The target is a LysM domain-containing protein from leotiomyceta.

Target sequence: MRFDVVFVLSSFLGVSDALRRGCKMNPNHKGEGWYYATSIDTVENVAADFCTNPSVVRQWNNLKGELMPGMSVKVPCRARHRDCRKNTPTDGAYVIVRGDTLGSIAEDFCTNADSLQAMNSGTIKNKDFIQPGWVIQVPCSWN

Starting binder sequence: QLTPAQRARYRRYFIRPLRGYYRELRRAARAGDEDAYFDADMKIAIALEHGQPEWGLSDEEVERIARS

Co-folded model of the target and the binder:
């Protein structure tokens, strides 16, 4: 079978359009880093994307008003690369890949393994056993 | 696309925090606070990487901001 290059690029571009915000990790304080704010950012959507809440973002940045474009915002920051395709107001689809664990998936999506299993009780019978290629629901509110 | 007026506004929204980061840097240097110094230095580095080209600041303008 031959893959249509346009179709393959369209699929990847669709997933890429939902990419998570990046951050620059602080090598001296594990779990902290900086995010450059853009004109579309709010404290709420930045907090949700970085698995925290607006009060933490405000406190860490001495932020009294709105988040302004151009700010270097201190946020919780760790390596992550997973994203989701929204299919309800709060949730979306994620395709399990080789090397995934339910715990590592859950961390990227701001939840825990037990909650993720509960969301997917029809597919995930044992939270220690998942297979590449499974499609599961994950929290996906920042998209 | 931003209008010229909107662009001028957002440019000021970028410059004001950047000036603040340089003041933080100097304050940390005077206090010998290495963690605060590194924090300010990183905020500056990120601001220059993304914002300097975005808002068309020359190196001369950045130097003036750093000293203000």
């Amino acid at each position: 079978m031959r893959f249509d290059v346009v179709f393959v690029l369209s699929s990847f571009l669709g997933v890429s359009d939902a990419l998570r915000r990046g951050c620059k990790m602080n090598p001296n304080h594990k779990g902290e880093g900086w995010y450059y704010a853009t004109s579309i950012d709010t404290v709420e959507n930045v907090a949700a994307d970085f698995c925290t809440n607006p009060s933490v973002v405000r406190q860490w940045n001495n932020l009294k008003g709105e988040l302004m474009p151009g700010m270097s915002v201190k946020v919780p920051c760790r390596a992550r690369h997973r994203d989701c395709r929204k299919n309800t107001p709060t949730d979306g689809a994620y395709v399990i890949v080789r090397g995934d664990t339910l715990g590592s998936i859950a961390e990227d999506f701001c939840t825990n393994a037990d909650s993720l299993q509960a969301m997917n009780s029809g597919t995930i019978k044992n939270k220690d056993f998942i297979q590449p290629g499974w499609v599961i629901q994950v929290p996906c509110s920042w998209n | 696309q931003l209008t010229p007026a909107q662009r001028a506004r957002y440019r000021r929204y970028f410059i004001r925090p950047l000036r603040g980061y340089y003041r933080e840097l100097r304050r940390a240097a005077r206090a010998g606070d290495e963690d605060a110094y590194f924090d300010a230095d990183m905020k500056i580095a990120i601001a220059l990487e993304h914002g300097q080209p975005e808002w068309g600041l020359s190196d001369e303008e950045v130097e003036r901001i750093a000293r203000s």

Every structure and outcome here is computed by structure prediction, and no binding was measured.

## Variant 1: I46D

What happens when binder Ile46, on helix 2, becomes aspartate? The variant scores far below the starting design, which remains the reference, the best design so far. Ile46 packs against target Lys24, Trp34 and Tyr36, whereas Asp46 yields no reliable pose. Burying a charge against two aromatic rings is probably costly.

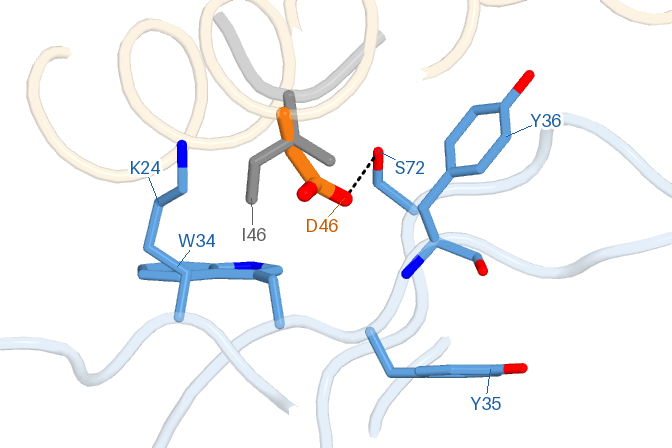
I46D beside target Lys24, Trp34 and Tyr36, with the old side chain gray, the new one orange and target residues blue. Only one of the repeated predictions is pictured each time, with dashes for its possible hydrogen bonds; the text counts only contacts that most of the models share.

## Variant 2: I46T

How does threonine fare in the same place? It underperforms in silico and is dropped. The complex again cannot be modelled with confidence. Threonine is branched like isoleucine, but its hydroxyl may be poorly suited to the greasy surface of target Trp34 and Tyr36.

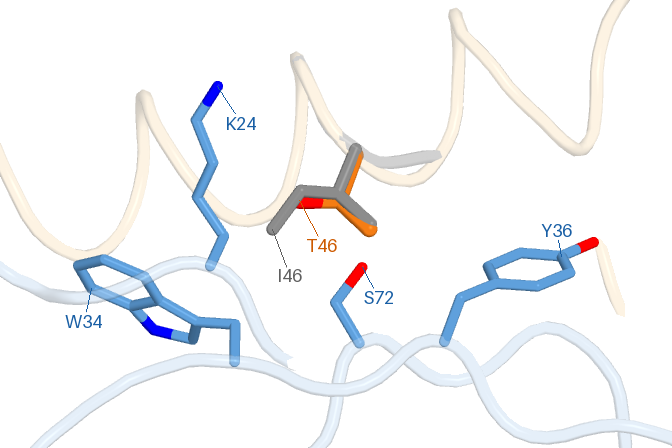
I46T laid onto the earlier pose, near target Lys24, Trp34 and Tyr36.

## Variant 3: A47G

What does removing the methyl group of binder Ala47 do? A47G comes out ahead in the prediction and becomes the reference. Both residues only graze target Tyr36 and Ser72. The binder shifts, and its Tyr10, Phe38 and Glu54 lose contacts with target Pro69, Trp34 and Tyr36, respectively. Glycine may let helix 2 settle differently, but the contacts do not explain the gain.

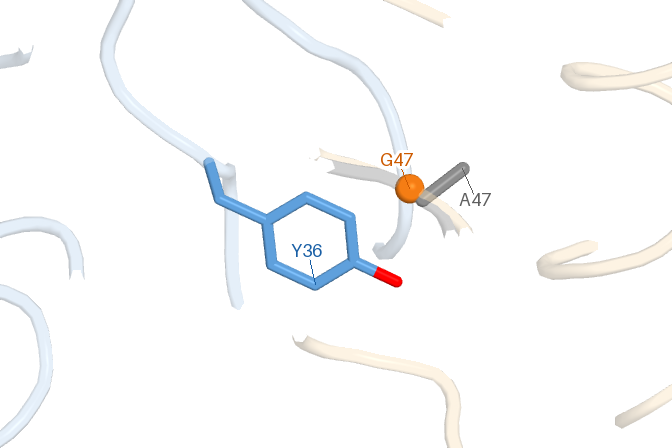
A47G near target Tyr36, with the old binder laid onto the new pose.

## Variant 4: F38L

Can leucine stand in for binder Phe38 on helix 2? F38L is predicted to bind worse, so phenylalanine stays. The ring rests on target loop residues Pro27 and Asn28, while leucine keeps only Asn28. The pose moves, trading several contacts elsewhere. A broad ring probably covers the proline better.

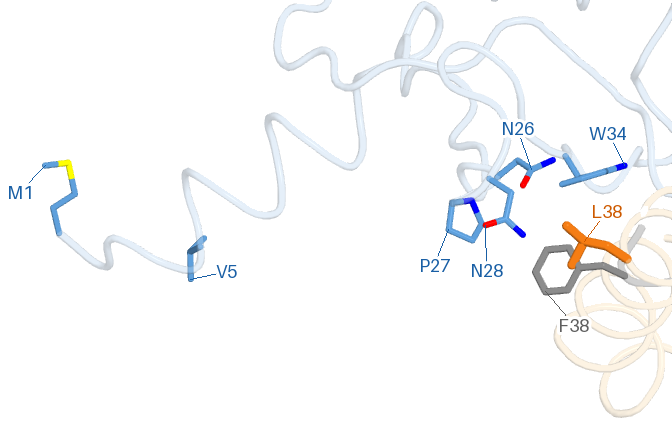
F38L beside target Asn26, Pro27, Asn28 and Trp34.

## Variant 5: D35E

Does lengthening binder Asp35 on helix 2 matter? The variant scores level with the reference and is not kept. The pose shifts, and glutamate preserves the hydrogen bond to target His29 without aspartate's packing against it. Either acid appears adequate here.

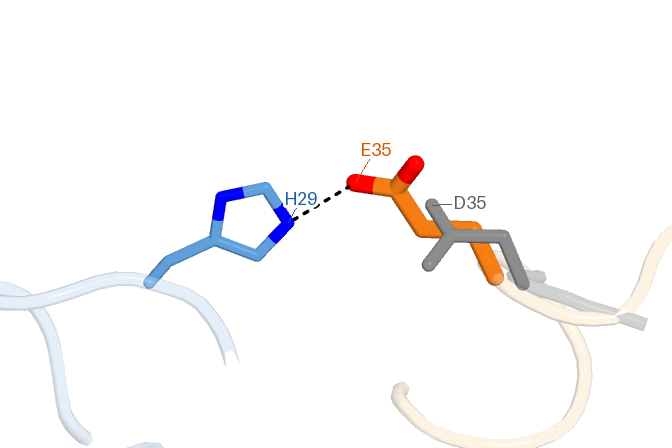
D35E near target His29, with the old binder laid onto the new pose.

## Variant 6: Y21Q

What if binder Tyr21, on helix 1, becomes glutamine? The mutation is predicted to impair binding and is discarded. Tyrosine packs on target Ser72 and hydrogen-bonds to its backbone, whereas glutamine makes no lasting contact. The binder also moves, separating its Asp35 from target His29. Glutamine can form hydrogen bonds, but likely lacks the reach and rigidity needed.

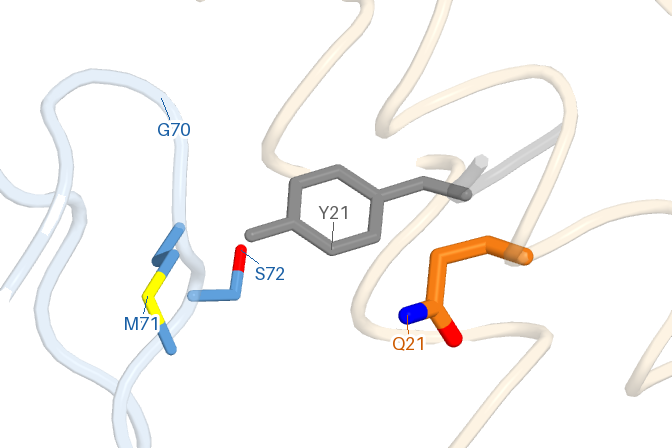
Y21Q beside target Gly70, Met71 and Ser72.

## Variant 7: D41R

What follows from reversing the charge of binder Asp41 on helix 2? D41R comes out far behind in the prediction, leaving the reference unchanged. Asp41 has no persistent target contact, yet arginine leaves the pose uncertain. Repulsion from nearby target Arg2 is conceivable, though the contacts offer no explanation.

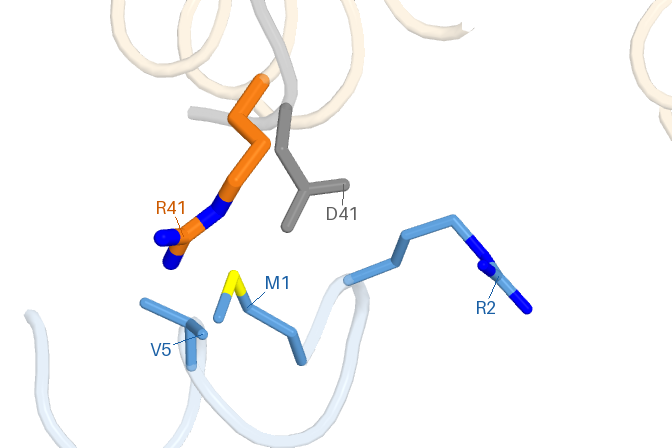
D41R laid onto the earlier pose, near target Met1, Arg2 and Val5.

## Variant 8: K43T

How does threonine do in place of binder Lys43 on helix 2? It underperforms badly in silico, and lysine is retained. Lys43 lies against target Trp34 and Ser72, while the variant has no dependable pose. Threonine is probably too short for that packing, and it also lacks the charge and favors helices less.

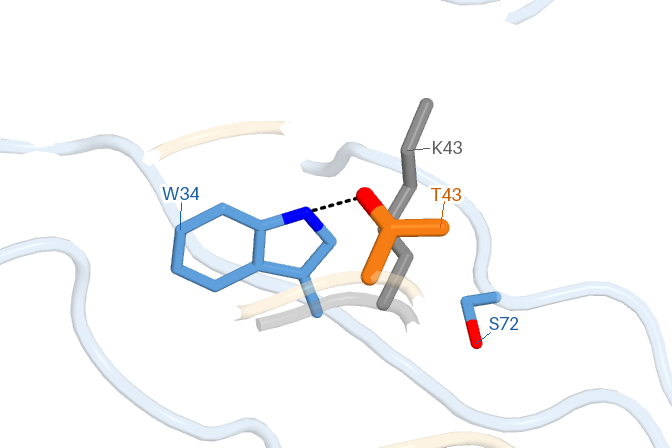
K43T beside target Trp34 and Ser72.

## Variant 9: I46V

What does trimming binder Ile46 to valine do? I46V scores far above the reference and replaces it, joining A47G. Valine keeps isoleucine's contacts with target Lys24, Trp34 and Tyr36 and adds Ser72.

As the pose shifts, binder Tyr10 meets target Ser39 and Pro69, and binder Phe14 meets target Tyr36. Binder Asp35 and Asp39 lose their hydrogen bonds to target His29 and Trp34. A smaller side chain that is still nonpolar, unlike threonine, may let both helices seat better.

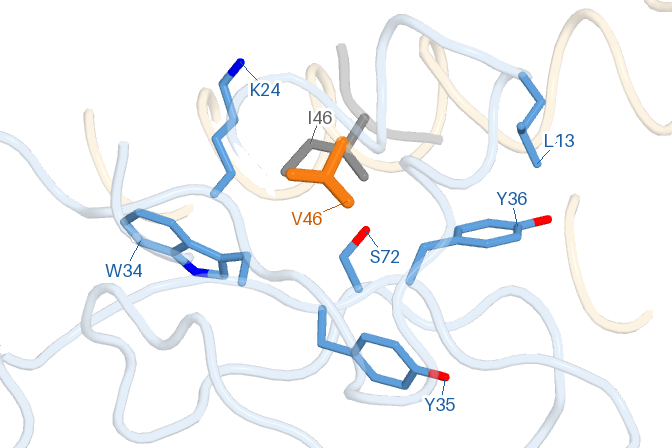
I46V among target Lys24, Trp34, Tyr36 and Ser72.

## Variant 10: Y13D/P17F

What happens when binder Tyr13 becomes aspartate and Pro17 becomes phenylalanine, both on helix 1? The pair outperforms the reference in silico, and both mutations carry forward. Tyr13 packs on target Met68 and Pro69, while Asp13 merely brushes Met68. Pro17 hardly reaches target Gly70 and Met71, while Phe17 covers both, plus Met68.

Elsewhere, binder Phe38 gains target Asn26, and binder Tyr10 loses target Ser39. The new ring suits a methionine-rich patch, and removing proline may steady the helix, but neither mutation is tested alone.

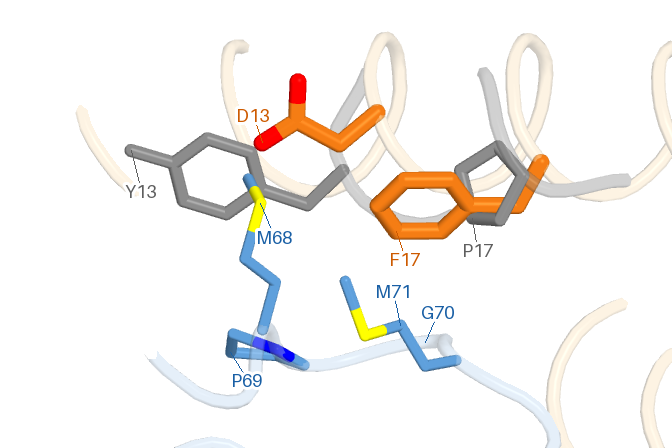
Y13D/P17F beside target Met68, Pro69, Gly70 and Met71.

## Variant 11: L2N

Does asparagine at binder Leu2, in the opening loop, change anything? Predicted binding is about the same, and leucine stays. Its glancing contact with target Ser39 becomes a hydrogen bond, and binder Tyr10 regains that serine. A bond at the interface's edge may be worth little more than one to water.

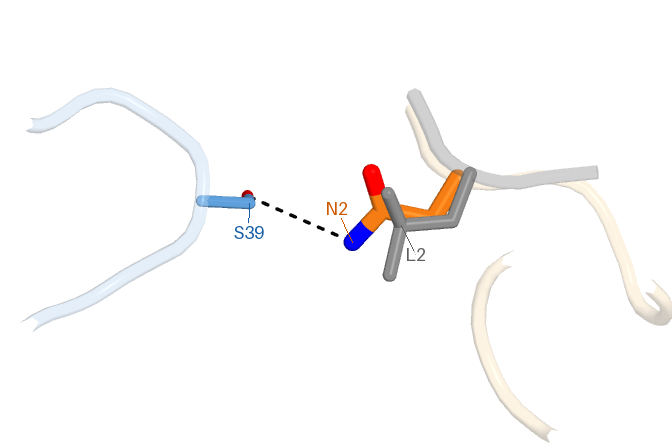
L2N beside target Ser39.

## Variant 12: Y10F

What is the effect of removing the hydroxyl from binder Tyr10 on helix 1? Y10F roughly ties with the reference in silico and is not adopted. Both rings pack on target Pro69, suggesting that the hydroxyl contributes little.

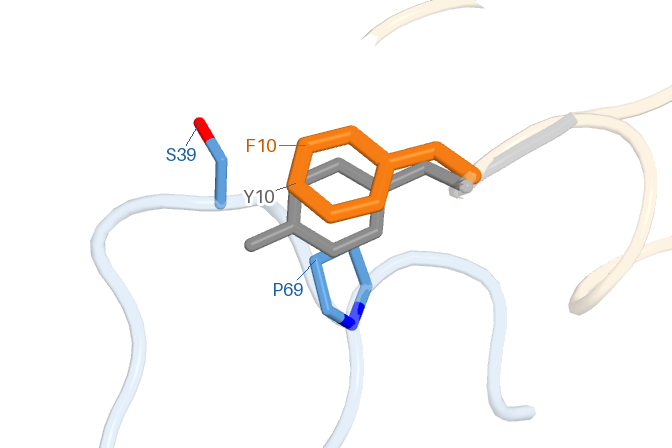
Y10F beside target Ser39 and Pro69.

## Variant 13: F14M

Can methionine replace binder Phe14 on helix 1? F14M scores below the reference and is set aside. Phenylalanine spans target Tyr36 and Gly70, but methionine holds only Gly70. Although binder Tyr10 gains target Ser39, binder Phe38 and Val46 leave target Trp34, and binder Glu54 loses its hydrogen bond to target Tyr36. A flat ring seems to bridge this site better than a flexible chain.

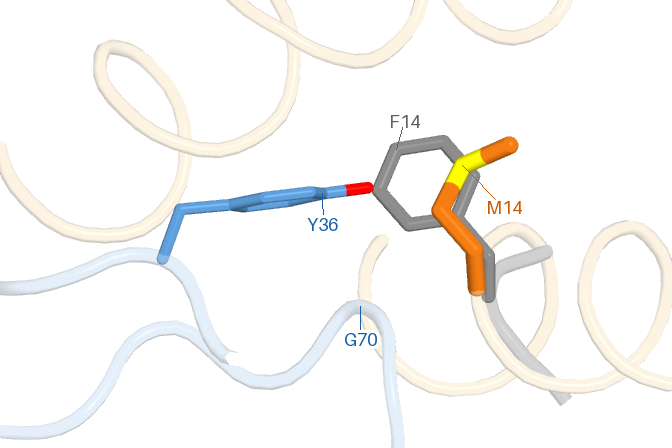
F14M beside target Tyr36 and Gly70.

## Variant 14: M42Q

How does glutamine compare with binder Met42 on helix 2? The prediction barely changes, so methionine remains. Met42 packs on target Lys24 and Trp34, and glutamine on Trp34 alone. Binder Asp39 recovers its hydrogen bond to that tryptophan, while binder Phe38 and Val46 each lose a contact. The position seems to accept a polar side chain of similar length.

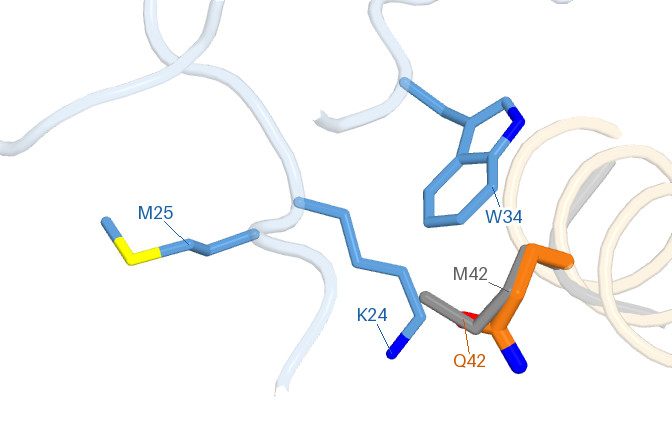
M42Q beside target Lys24, Met25 and Trp34.

## Variant 15: V46I/G51I

What if binder Val46 and Gly51, on helix 2, both become isoleucine? The variant is predicted to bind worse, and neither mutation is kept. Ile46 retains target Lys24, Trp34 and Tyr36 but gives up Ser72. Gly51 skims target Tyr36, whereas Ile51 finds no stable contact. Binder Glu54 loses its hydrogen bond to Tyr36, and binder Asp39 gains one to Trp34. The result fits the earlier preference for valine, though Ile51 may also contribute.

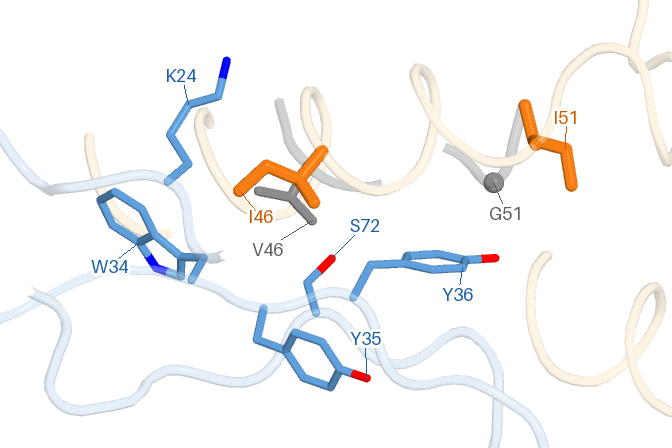
V46I/G51I near target Lys24, Trp34, Tyr36 and Ser72.

## Variant 16: K43R

What does arginine do in place of binder Lys43? It comes out even in the prediction, and the reference stands. Both residues pack on target Ser72 and bond to it through their own backbone. Arginine adds packing on target Trp34 and hydrogen bonds to Asn61 and the backbones of Trp60 and Ser72. Those bonds may only repay the cost of shedding water and fixing a flexible chain. Given threonine's result, a long, basic residue appears to be what counts.

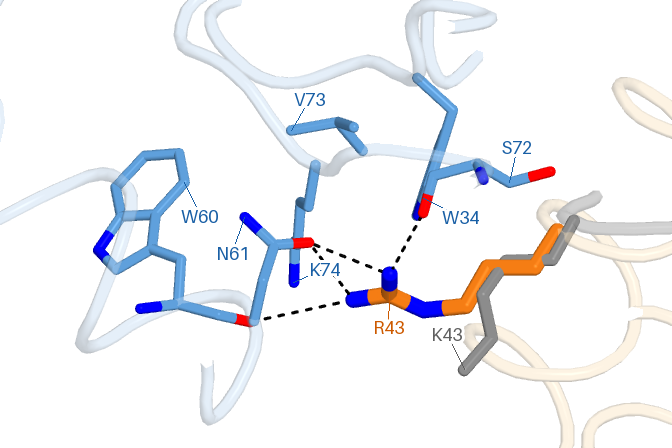
K43R among target Trp34, Trp60, Asn61 and Ser72.

## Variant 17: Y21S

Can serine's hydroxyl substitute for that of binder Tyr21? Y21S comes out behind in the prediction and is dropped. Tyrosine's packing and hydrogen bond at target Ser72 both vanish, with no steady replacement from serine. Binder Phe17 trades target Gly70 for Ser72, and target Trp34 gains binder Lys43 but loses Phe38 and Val46. As with glutamine, a polar group seems insufficient without the ring to position it.

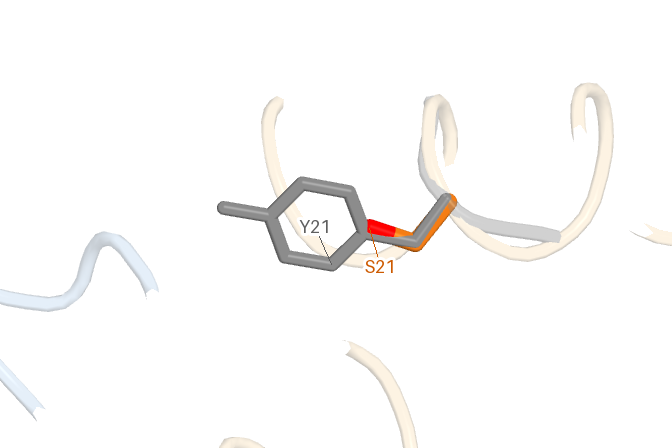
Y21S with the old binder laid onto the new pose and no target residue close enough to be drawn.

## Variant 18: F14D

How does aspartate fare at binder Phe14? It underperforms in silico, so phenylalanine stays. Packing on target Tyr36 and Gly70 gives way to a hydrogen bond with Tyr36. Binder Glu54 loses its own bond to that tyrosine, and binder Phe38 leaves target Asn26 and Trp34. Together with methionine's result, this suggests that the site prefers an aromatic ring.

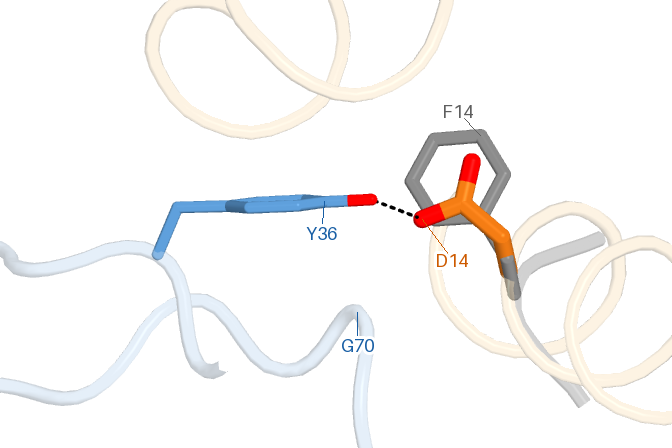
F14D beside target Tyr36 and Gly70.

## What the target wants

The best design carries Y13D/P17F/I46V/A47G. It is predicted to bind far better than the starting design, with a confidently modelled interface.

Final binder sequence: QLTPAQRARYRRDFIRFLRGYYRELRRAARAGDEDAYFDADMKIAVGLEHGQPEWGLSDEEVERIARS

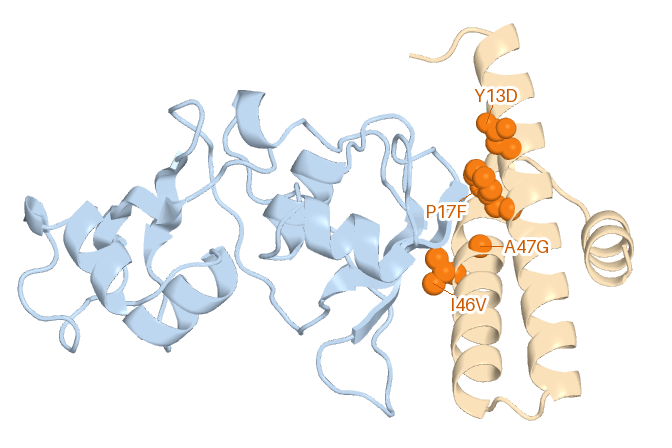
The final complex, with the target pale blue, the binder pale orange and side chains that differ from the start as orange spheres.

On helix 2, the predictions favor a small, nonpolar valine at 46, set among target Lys24, Trp34, Tyr36 and Ser72, with glycine at 47. They also favor phenylalanine at 38, over target Asn26, Pro27 and Trp34, and lysine or arginine at 43, against target Ser72. Position 42 accepts methionine or glutamine. Binder Asp39 forms a salt bridge with target Lys74, and binder His50, Glu54 and Trp55 surround target Tyr36, though these four are untested.

On helix 1, the predictions favor aromatic rings: Phe14 across target Tyr36 and Gly70, and Tyr21 at target Ser72. Either tyrosine or phenylalanine serves at 10, on target Pro69. Phe17 covers target Met68, Gly70 and Met71, but its benefit is seen only together with Asp13.

The predictions disfavor polar or charged residues at 46, threonine at 43, arginine at 41, and giving up the rings at 14, 21 or 38. Extra hydrogen bonds from positions 2 and 43 bring no predicted gain, so close, well-sized packing appears to matter more.